# Design review: a minibinder against human Hikeshi

The binder covers a surface of human Hikeshi (HIKESHI) where a strand bearing a phenylalanine lies beside a short helix and the long loop that follows it. The site combines a hydrophobic patch, accessible backbone groups and flanking charges.

Target sequence: MFGCLVAGRLVQTAAQQVAEDKFVFDLPDYESINHVVVFMLGTIPFPEGMGGSVYFSYPDSNGMPVWQLLGFVTNGKPSAIFKISGLKSGEGSQHPFGAMNIVRTPSVAQIGISVELLDSMAQQTPVGNAAVSSVDSFTQFTQKMLDNFYNFASSFAVSQAQMTPSPSEMFIPANVVLKWYENFQRRLAQNPLFW

Starting binder, 83 residues: SPIQEEFEKLMERAEYHFEWAEKHYELGDKEYALLFFEFAARIFRKAAELAKKNNDPESYKEAIEYAEEAQKYAEEIQKELEK

Here is the predicted structure of the unmutated complex.
Amino acid sequence: MFGCLVAGRLVQTAAQQVAEDKFVFDLPDYESINHVVVFMLGTIPFPEGMGGSVYFSYPDSNGMPVWQLLGFVTNGKPSAIFKISGLKSGEGSQHPFGAMNIVRTPSVAQIGISVELLDSMAQQTPVGNAAVSSVDSFTQFTQKMLDNFYNFASSFAVSQAQMTPSPSEMFIPANVVLKWYENFQRRLAQNPLFW
Amino acid sequence: SPIQEEFEKLMERAEYHFEWAEKHYELGDKEYALLFFEFAARIFRKAAELAKKNNDPESYKEAIEYAEEAQKYAEEIQKELEK
């Protein structure tokens, strides 16, 4: 089973299963999304010789779905980060979802995961502008998150001198982490690139 | 010929995966580099089988040599990941 994460949104773990080997996540307000993380849930691996092809779908100017192969997840690469911001005006690619009756709202994009043989996956090539160094992008995002958290929490810091007779210690109210989490989520929902 | 066209398509696809593997290796994503080198090796071997069925020993040799190179890179990366 799979998970889908967009920075600043709740992780999705309840994919819509549209076939025995095909899973879909809805991405509302997709134009505000720059990156998506797709990952395997739990400890249950793909069957031997199989993996997952990951597609991004959005409606074109006529409202028809455009599907693009982002890349893959496998037992050896169980999570991957994909850049989707540059794909929203790109051309479609061949895909296994075209004949399905998938109900969709016009402003909603989708992540599609097709469980396939590795030999079949090897026959496919991802769209070129979806390539993202997971190390560089993950590091940048993580550093921006840490900087944001540190700056937020520090604005609530009080010295021990303001609270107790040991003045060299600093304290942070217990609810600051929750406040940070809620603020960070709201800011990302308003502007995914604020970081 | 249709068979030669299919061979050339397989070789191009395998070369694309090989180049993607090199790109990801340079960027530090060794797990994806390994995956794409393994994909390249699989497709080069498929091209070699086609060349063998078509009695084309020069194309067979070319495809096998590329498959072995891709496999060598994959094995080297696997060793790095086990450290």

All structures and binding outcomes here are computed predictions, and none comes from an assay.

At the start, the binder's helix 1 follows the target from Ala122 to Ser133, hydrogen bonding to its backbone through Arg13, Tyr16 and His17. Helix 2 gathers Tyr32, Leu35, Phe36 and Phe39 around target Phe72. Binder Asp29 and Arg42 form salt bridges with target Lys77 and Asp119, respectively. Each candidate is built from the current lead, initially this design, and compared with it.

## 1. Candidate L10D, Y32L

Together, L10D and Y32L render the binder far less potent in predicted binding. Binder Tyr32 normally hydrogen bonds to the backbone of target Phe72 and rests against Phe72 and Lys77, while binder Leu10 has no stable contact. The candidate cannot be placed reliably. Losing the tyrosine hydroxyl could be responsible, as could destabilizing helix 1 with aspartate. Neither edit is kept.

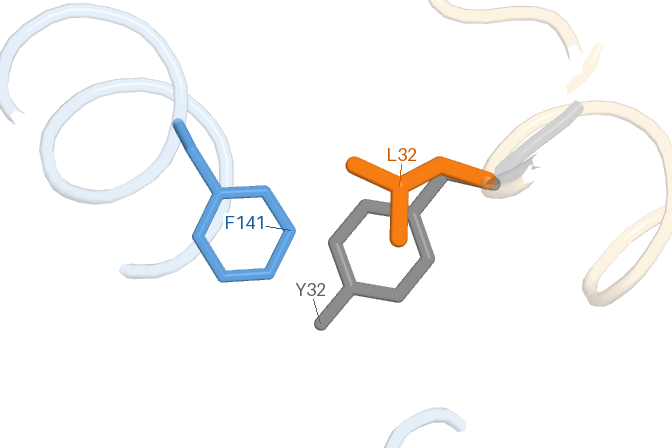
Y32L, with the earlier binder overlaid on the new pose, shows the old side chain in gray, the new in orange and target Phe141 in blue. Only one of the repeated predictions is pictured each time, with dashes for its possible hydrogen bonds; the text follows the consensus of the predictions, so the two can differ.

## 2. Candidate H17Q, H24Y, I43L

My read on H17Q, H24Y and I43L: probably a loss in predicted affinity. In the current lead, His17 bonds to the backbone of target Ala122 and Gln124, Ile43 lies against target Ala122 and Gln123, and His24 has no regular partner. The new pose is too uncertain to show which edit matters, and all are dropped.

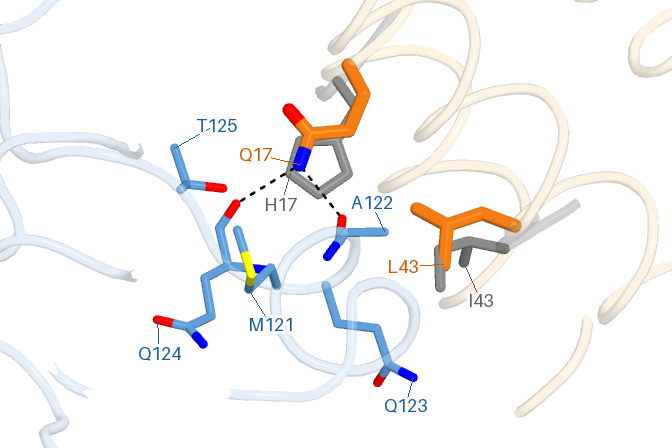
H17Q and I43L are shown with target Met121 through Thr125.

## 3. Candidate Y16W, H24Y, I43L

Following Y16W, H24Y and I43L, the modelled complex shows essentially unchanged binding. Binder Trp16 stays against target Thr125 and trades a backbone hydrogen bond at Pro126 for packing. Binder Tyr24 grazes target Ala130, and binder Leu43 keeps isoleucine's partners. The last two edits are tolerated here, which casts suspicion on H17Q in candidate 2. The current lead stays.

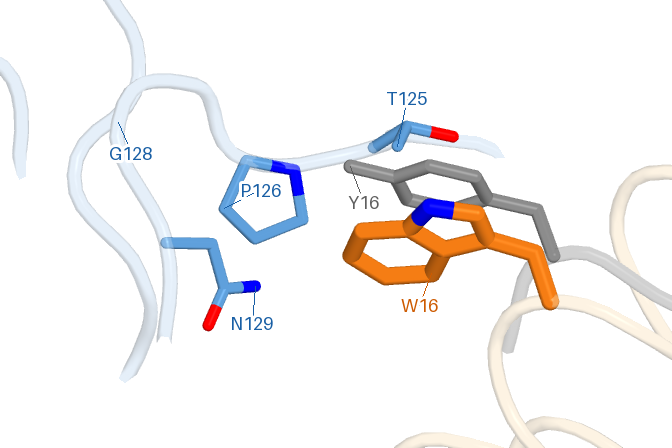
Y16W is shown with target Thr125, Pro126, Gly128 and Asn129.

## 4. Candidate W20F, H24Y, F36Y

With W20F, H24Y and F36Y, the binder is expected to bind far more avidly. Binder Phe20 retains target Pro126 and exchanges Ala131 for Gly128, while binder Tyr24 takes over the Ala131 contact. On helix 2, Tyr36 meets target Phe72 and Pro126 as phenylalanine does. The rings may fit the loop better as a set, but no edit is isolated. This becomes the current lead.

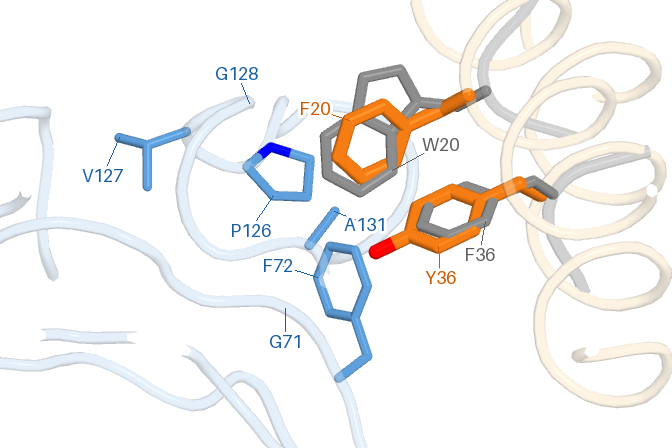
W20F and F36Y appear with target Phe72, Pro126, Gly128 and Ala131.

## 5. Candidate F20W, L35M

In this binder, F20W with L35M sharply reduces predicted binding. The current lead sets Phe20 against target Pro126 and Gly128, and Leu35 against target Phe72 and Thr74, whereas the candidate has no dependable pose. Since the starting design accommodates Trp20, the flexible methionine is a plausible suspect, though the tryptophan may contribute. Both edits are discarded.

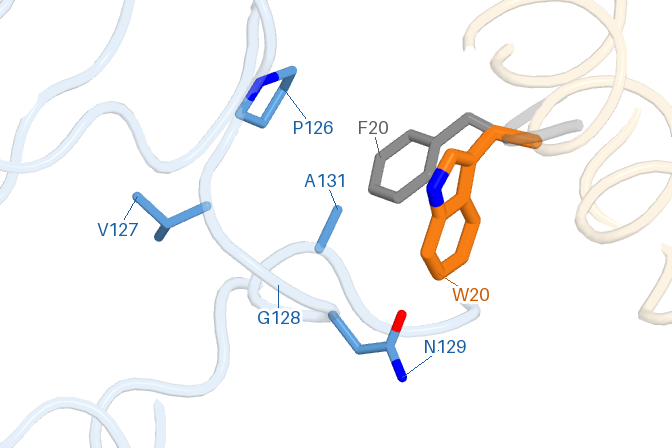
F20W is shown with target Pro126 through Asn129 and Ala131.

## 6. Candidate Y16W, K23R, L27K

The Y16W, K23R, L27K variant is predicted to bind less tightly than the current lead. Binder Trp16 only brushes target Thr125 and lacks tyrosine's bonds to the Pro126 and Gly128 backbone. Binder Phe20 shifts from those two residues to Thr125, and binder Lys27 gives up leucine's packing against target Ser133.

Binder Arg23 newly reaches target Val132, and binder Tyr24 bonds to the backbone of target Ala131 and Val132. These gains apparently fail to compensate, and the edits are dropped.

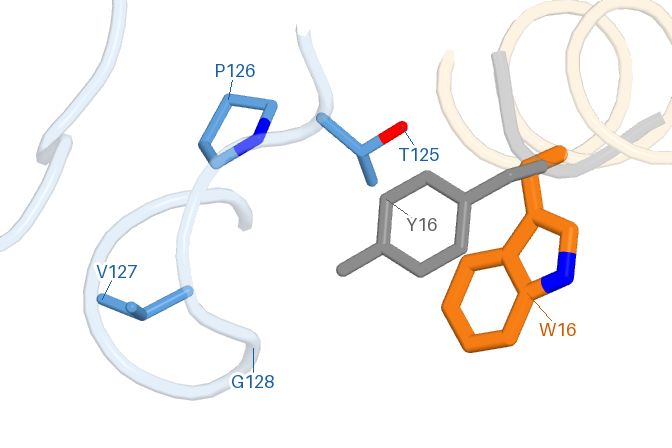
Y16W appears with target Thr125 through Gly128.

## 7. Candidate H17L, Y24F, Y32D, R42Y

H17L, Y24F, Y32D and R42Y render the binder far less potent in the prediction. The edits remove the groups that let binder His17 and Tyr32 bond to target backbone, along with the charge that pairs with target Asp119. Binder position 24, previously against target Ala131, loses its hydroxyl. Without a trustworthy pose these effects cannot be separated, and none of the edits is kept.

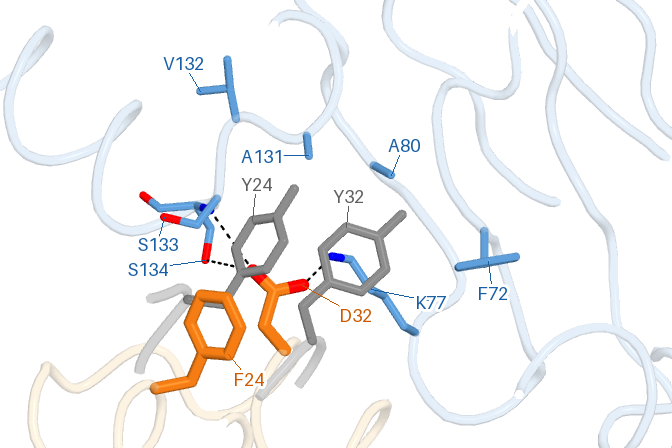
Y32D and Y24F are shown with target Phe72, Lys77, Ala80 and Ala131 through Ser134.

## 8. Candidate K23L

My read on K23L: probably a loss in computed affinity. Binder Lys23 has no lasting target contact, Leu23 just reaches target Ala131, and the backbone of binder Gly28 gains a hydrogen bond to target Ser134. These contacts do not explain the decline. Lysine stays.

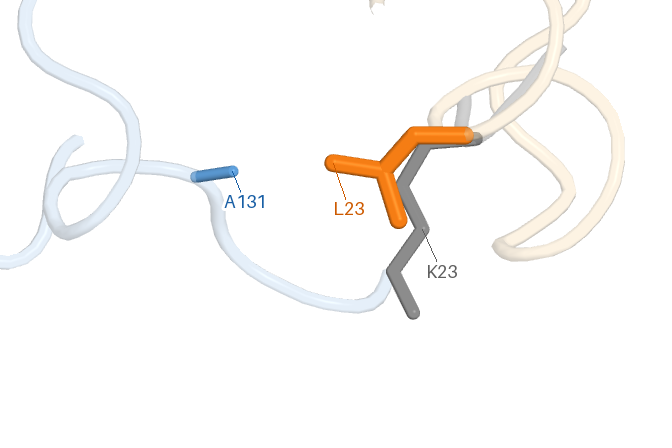
K23L is shown with target Ala131.

## 9. Candidate Y16W, H17Y, F20W, Y36F, I43V

Following Y16W, H17Y, F20W, Y36F and I43V, the modelled complex shows improved binding. Binder Tyr17 keeps the backbone bond to target Gln124 and packs against Phe72, Ala122, Thr125 and Pro126, spanning strand, helix and loop. Binder Trp16 covers target Thr125 and Pro126 without tyrosine's hydrogen bonds. Binder Trp20, Phe36 and Val43 meet target Ala131, Phe72 and Ala122, respectively.

Elsewhere, binder Lys46 gains a hydrogen bond to target Gln123, while binder Tyr24 and Leu27 lose their loop packing. Broader central packing may outweigh those losses, but credit belongs to the whole set, which becomes the current lead.

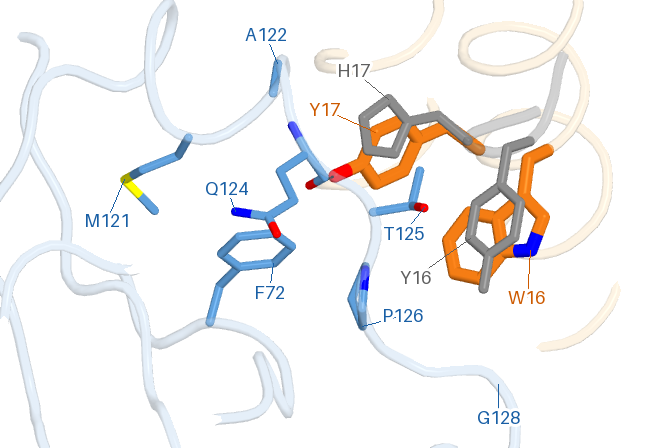
H17Y and Y16W appear with target Phe72, Ala122 and Gln124 through Pro126.

## 10. Candidate R13V

With R13V, the binder is expected to bind far less avidly. Binder Arg13 hydrogen bonds to both the backbone and side chain of target Gln123 and lies along Gln123 and Thr125. Valine leaves the pose unresolved, probably because it lacks arginine's reach and donors, though it is also a poorer helix former. This lone edit marks Arg13 as important, and it is retained.

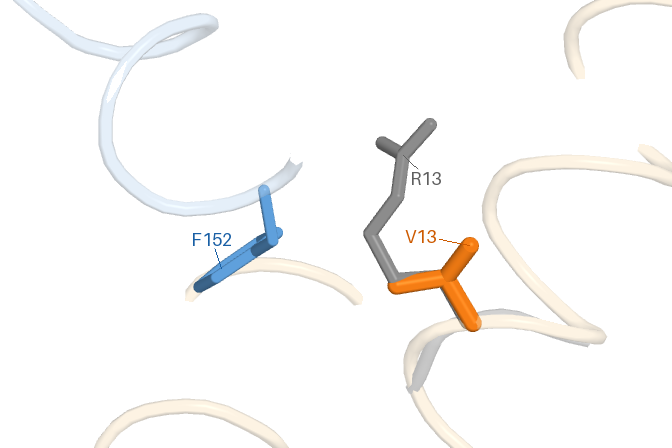
R13V is shown with target Phe152, the earlier binder overlaid on the new pose.

## 11. Candidate L10M, L27W

In this binder, L10M with L27W does not appreciably alter predicted binding. Binder Trp27 reaches target Val132 and Ser133, where leucine has no steady hold, and binder Met10 loses a faint contact with target Gln123. Binder Glu31 leaves target Gly76 and binder Lys46 loses its hydrogen bond, perhaps cancelling the gains. The current lead stays.

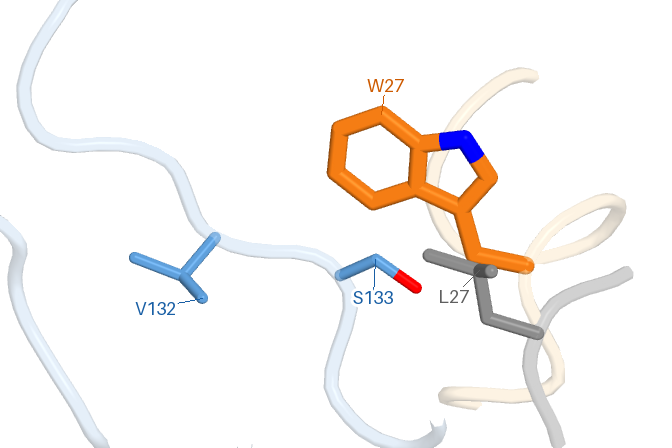
L27W is shown with target Val132 and Ser133.

## 12. Candidate L10M, E26D

The L10M, E26D variant is predicted to bind more tightly than the current lead. Both positions sit on helix 1, where Leu10 only skims target Gln123 and Glu26 has no consistent partner. Neither replacement steadily touches the target, and binder Lys46 loses its bond to Gln123, so the contacts leave the gain unexplained. Both edits carry forward.

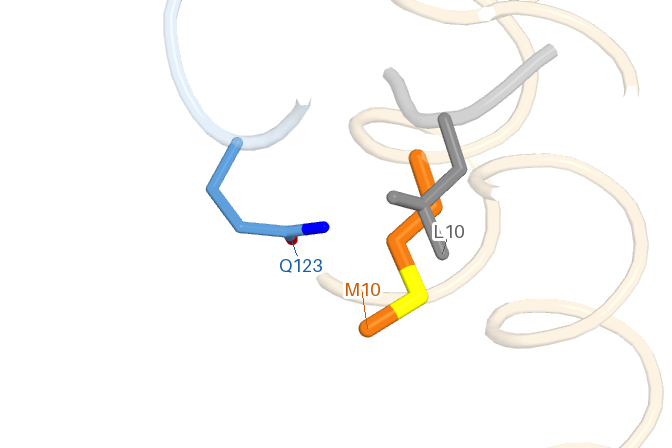
L10M appears with target Gln123.

## 13. Candidate W16N, Y17V, Y32M, F36Y, R42K

W16N, Y17V, Y32M, F36Y and R42K render the binder far less potent in modelled binding. Binder positions 16 and 17 lose the rings covering target Thr125 and Pro126, and position 32 loses the hydroxyl suited to target Phe72's backbone. These seem likelier causes than the conservative changes at 36 and 42, but no credible pose is available to check. The set is dropped.

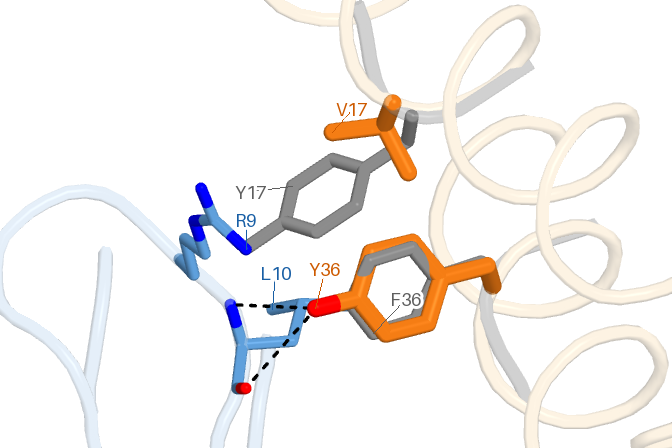
Y17V and F36Y are shown with target Arg9 and Leu10, the earlier binder overlaid on the new pose.

## 14. Candidate Y24T, F39E, R42Y

My read on Y24T, F39E and R42Y: probably a large loss in predicted affinity. Binder Phe39 nestles among target Phe72, Leu118, Met121 and Ala122, where burying glutamate should be costly. Binder Tyr42 cannot reproduce the salt bridge to target Asp119, while binder Tyr24 has no firm contact to lose. The candidate's placement is uncertain, so these remain inferences. The current lead stays.

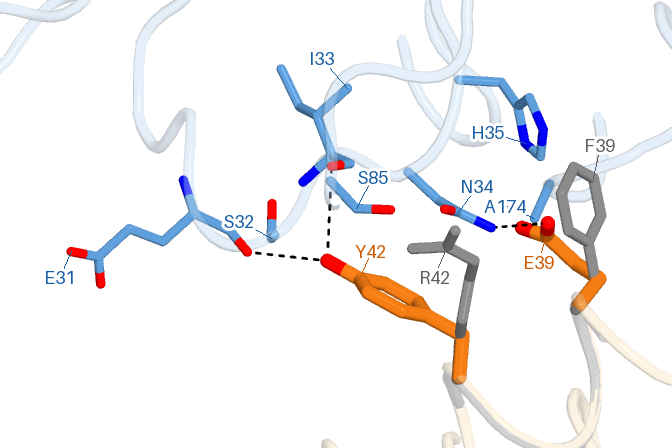
F39E and R42Y are shown with target Glu31 through His35, the earlier binder overlaid on the new pose.

## 15. Candidate Y17H, K23R, L27W, F36Y, K46R

Following Y17H, K23R, L27W, F36Y and K46R, the modelled complex shows slightly improved binding. Binder Trp27 replaces a marginal contact with packing across target Ala131 to Ser133, and its backbone bonds to Ser134. Binder His17 packs less widely than tyrosine but regains the backbone bond to target Ala122. Binder Tyr36 and Arg46 keep target Phe72 and Gln123, respectively, and binder Arg23 has no stable partner. Better loop coverage may contribute to the small gain. All five edits carry forward.

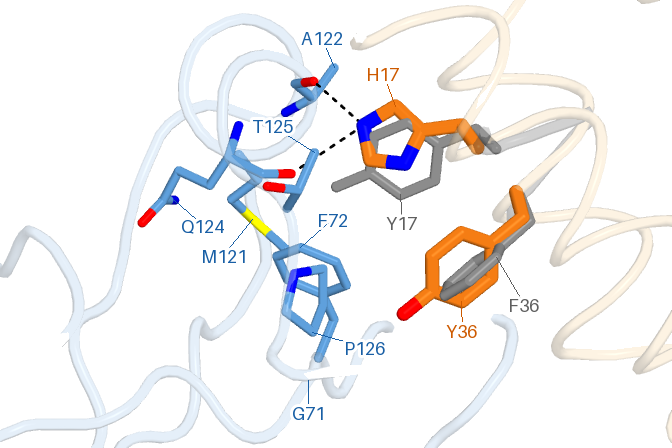
Y17H and F36Y appear with target Phe72, Ala122 and Gln124 through Pro126.

## 16. Candidate F39M, V43H

With F39M and V43H, the binder is expected to bind far less avidly. Methionine removes binder Phe39's ring from the hydrophobic patch, and histidine puts a larger, polar group where binder Val43 meets target Ala122. Either could explain why no convincing pose emerges. Neither edit is kept.

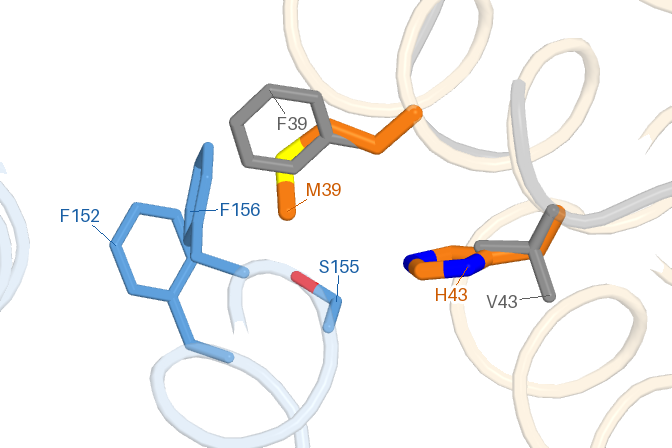
F39M and V43H are shown with target Phe152, Ser155 and Phe156, the earlier binder overlaid on the new pose.

## What Hikeshi wants from a binder

Candidate 15 is the best overall, with a confidently modelled interface and far better predicted binding than the start. It carries L10M, Y16W, K23R, H24Y, E26D, L27W, F36Y, I43V and K46R.

Final binder: SPIQEEFEKMMERAEWHFEWAERYYDWGDKEYALLYFEFAARVFRRAAELAKKNNDPESYKEAIEYAEEAQKYAEEIQKELEK

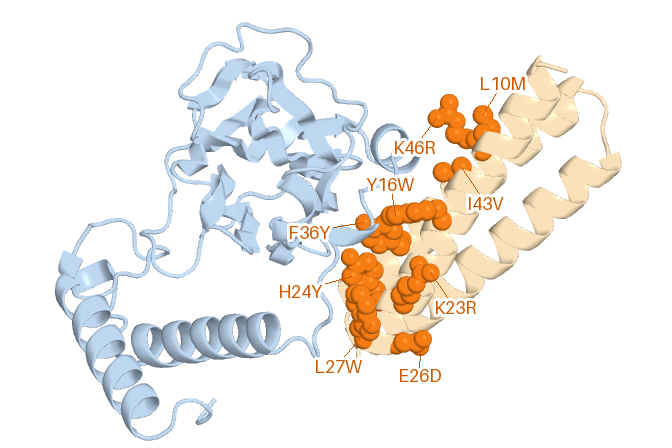
The final complex shows the target in pale blue and the binder in pale orange, with side chains that differ from the start as orange spheres.

On binder helix 2, the predictions favor a hydrophobic cluster around target Phe72: Tyr32 with its hydrogen bond to the backbone, Leu35, phenylalanine or tyrosine at 36, and Phe39. Beside it, they favor an aliphatic residue at 43 against target Ala122, and Arg42 paired with target Asp119.

On helix 1, they favor Arg13 against target Gln123, and histidine or tyrosine at 17 to bond with target backbone. Aromatic residues at binder positions 16 and 20 cover the target loop, with the preferred ring apparently depending on its neighbors. Binder Trp27 extends that coverage, although added contacts do not always improve predicted binding.

The predictions argue against valine at binder position 13 and leucine at 23, the only edits tested alone. They also disfavor combinations that remove the ring at 17, 32 or 39, replace Leu35 or Arg42, or bring polar side chains onto the hydrophobic patch.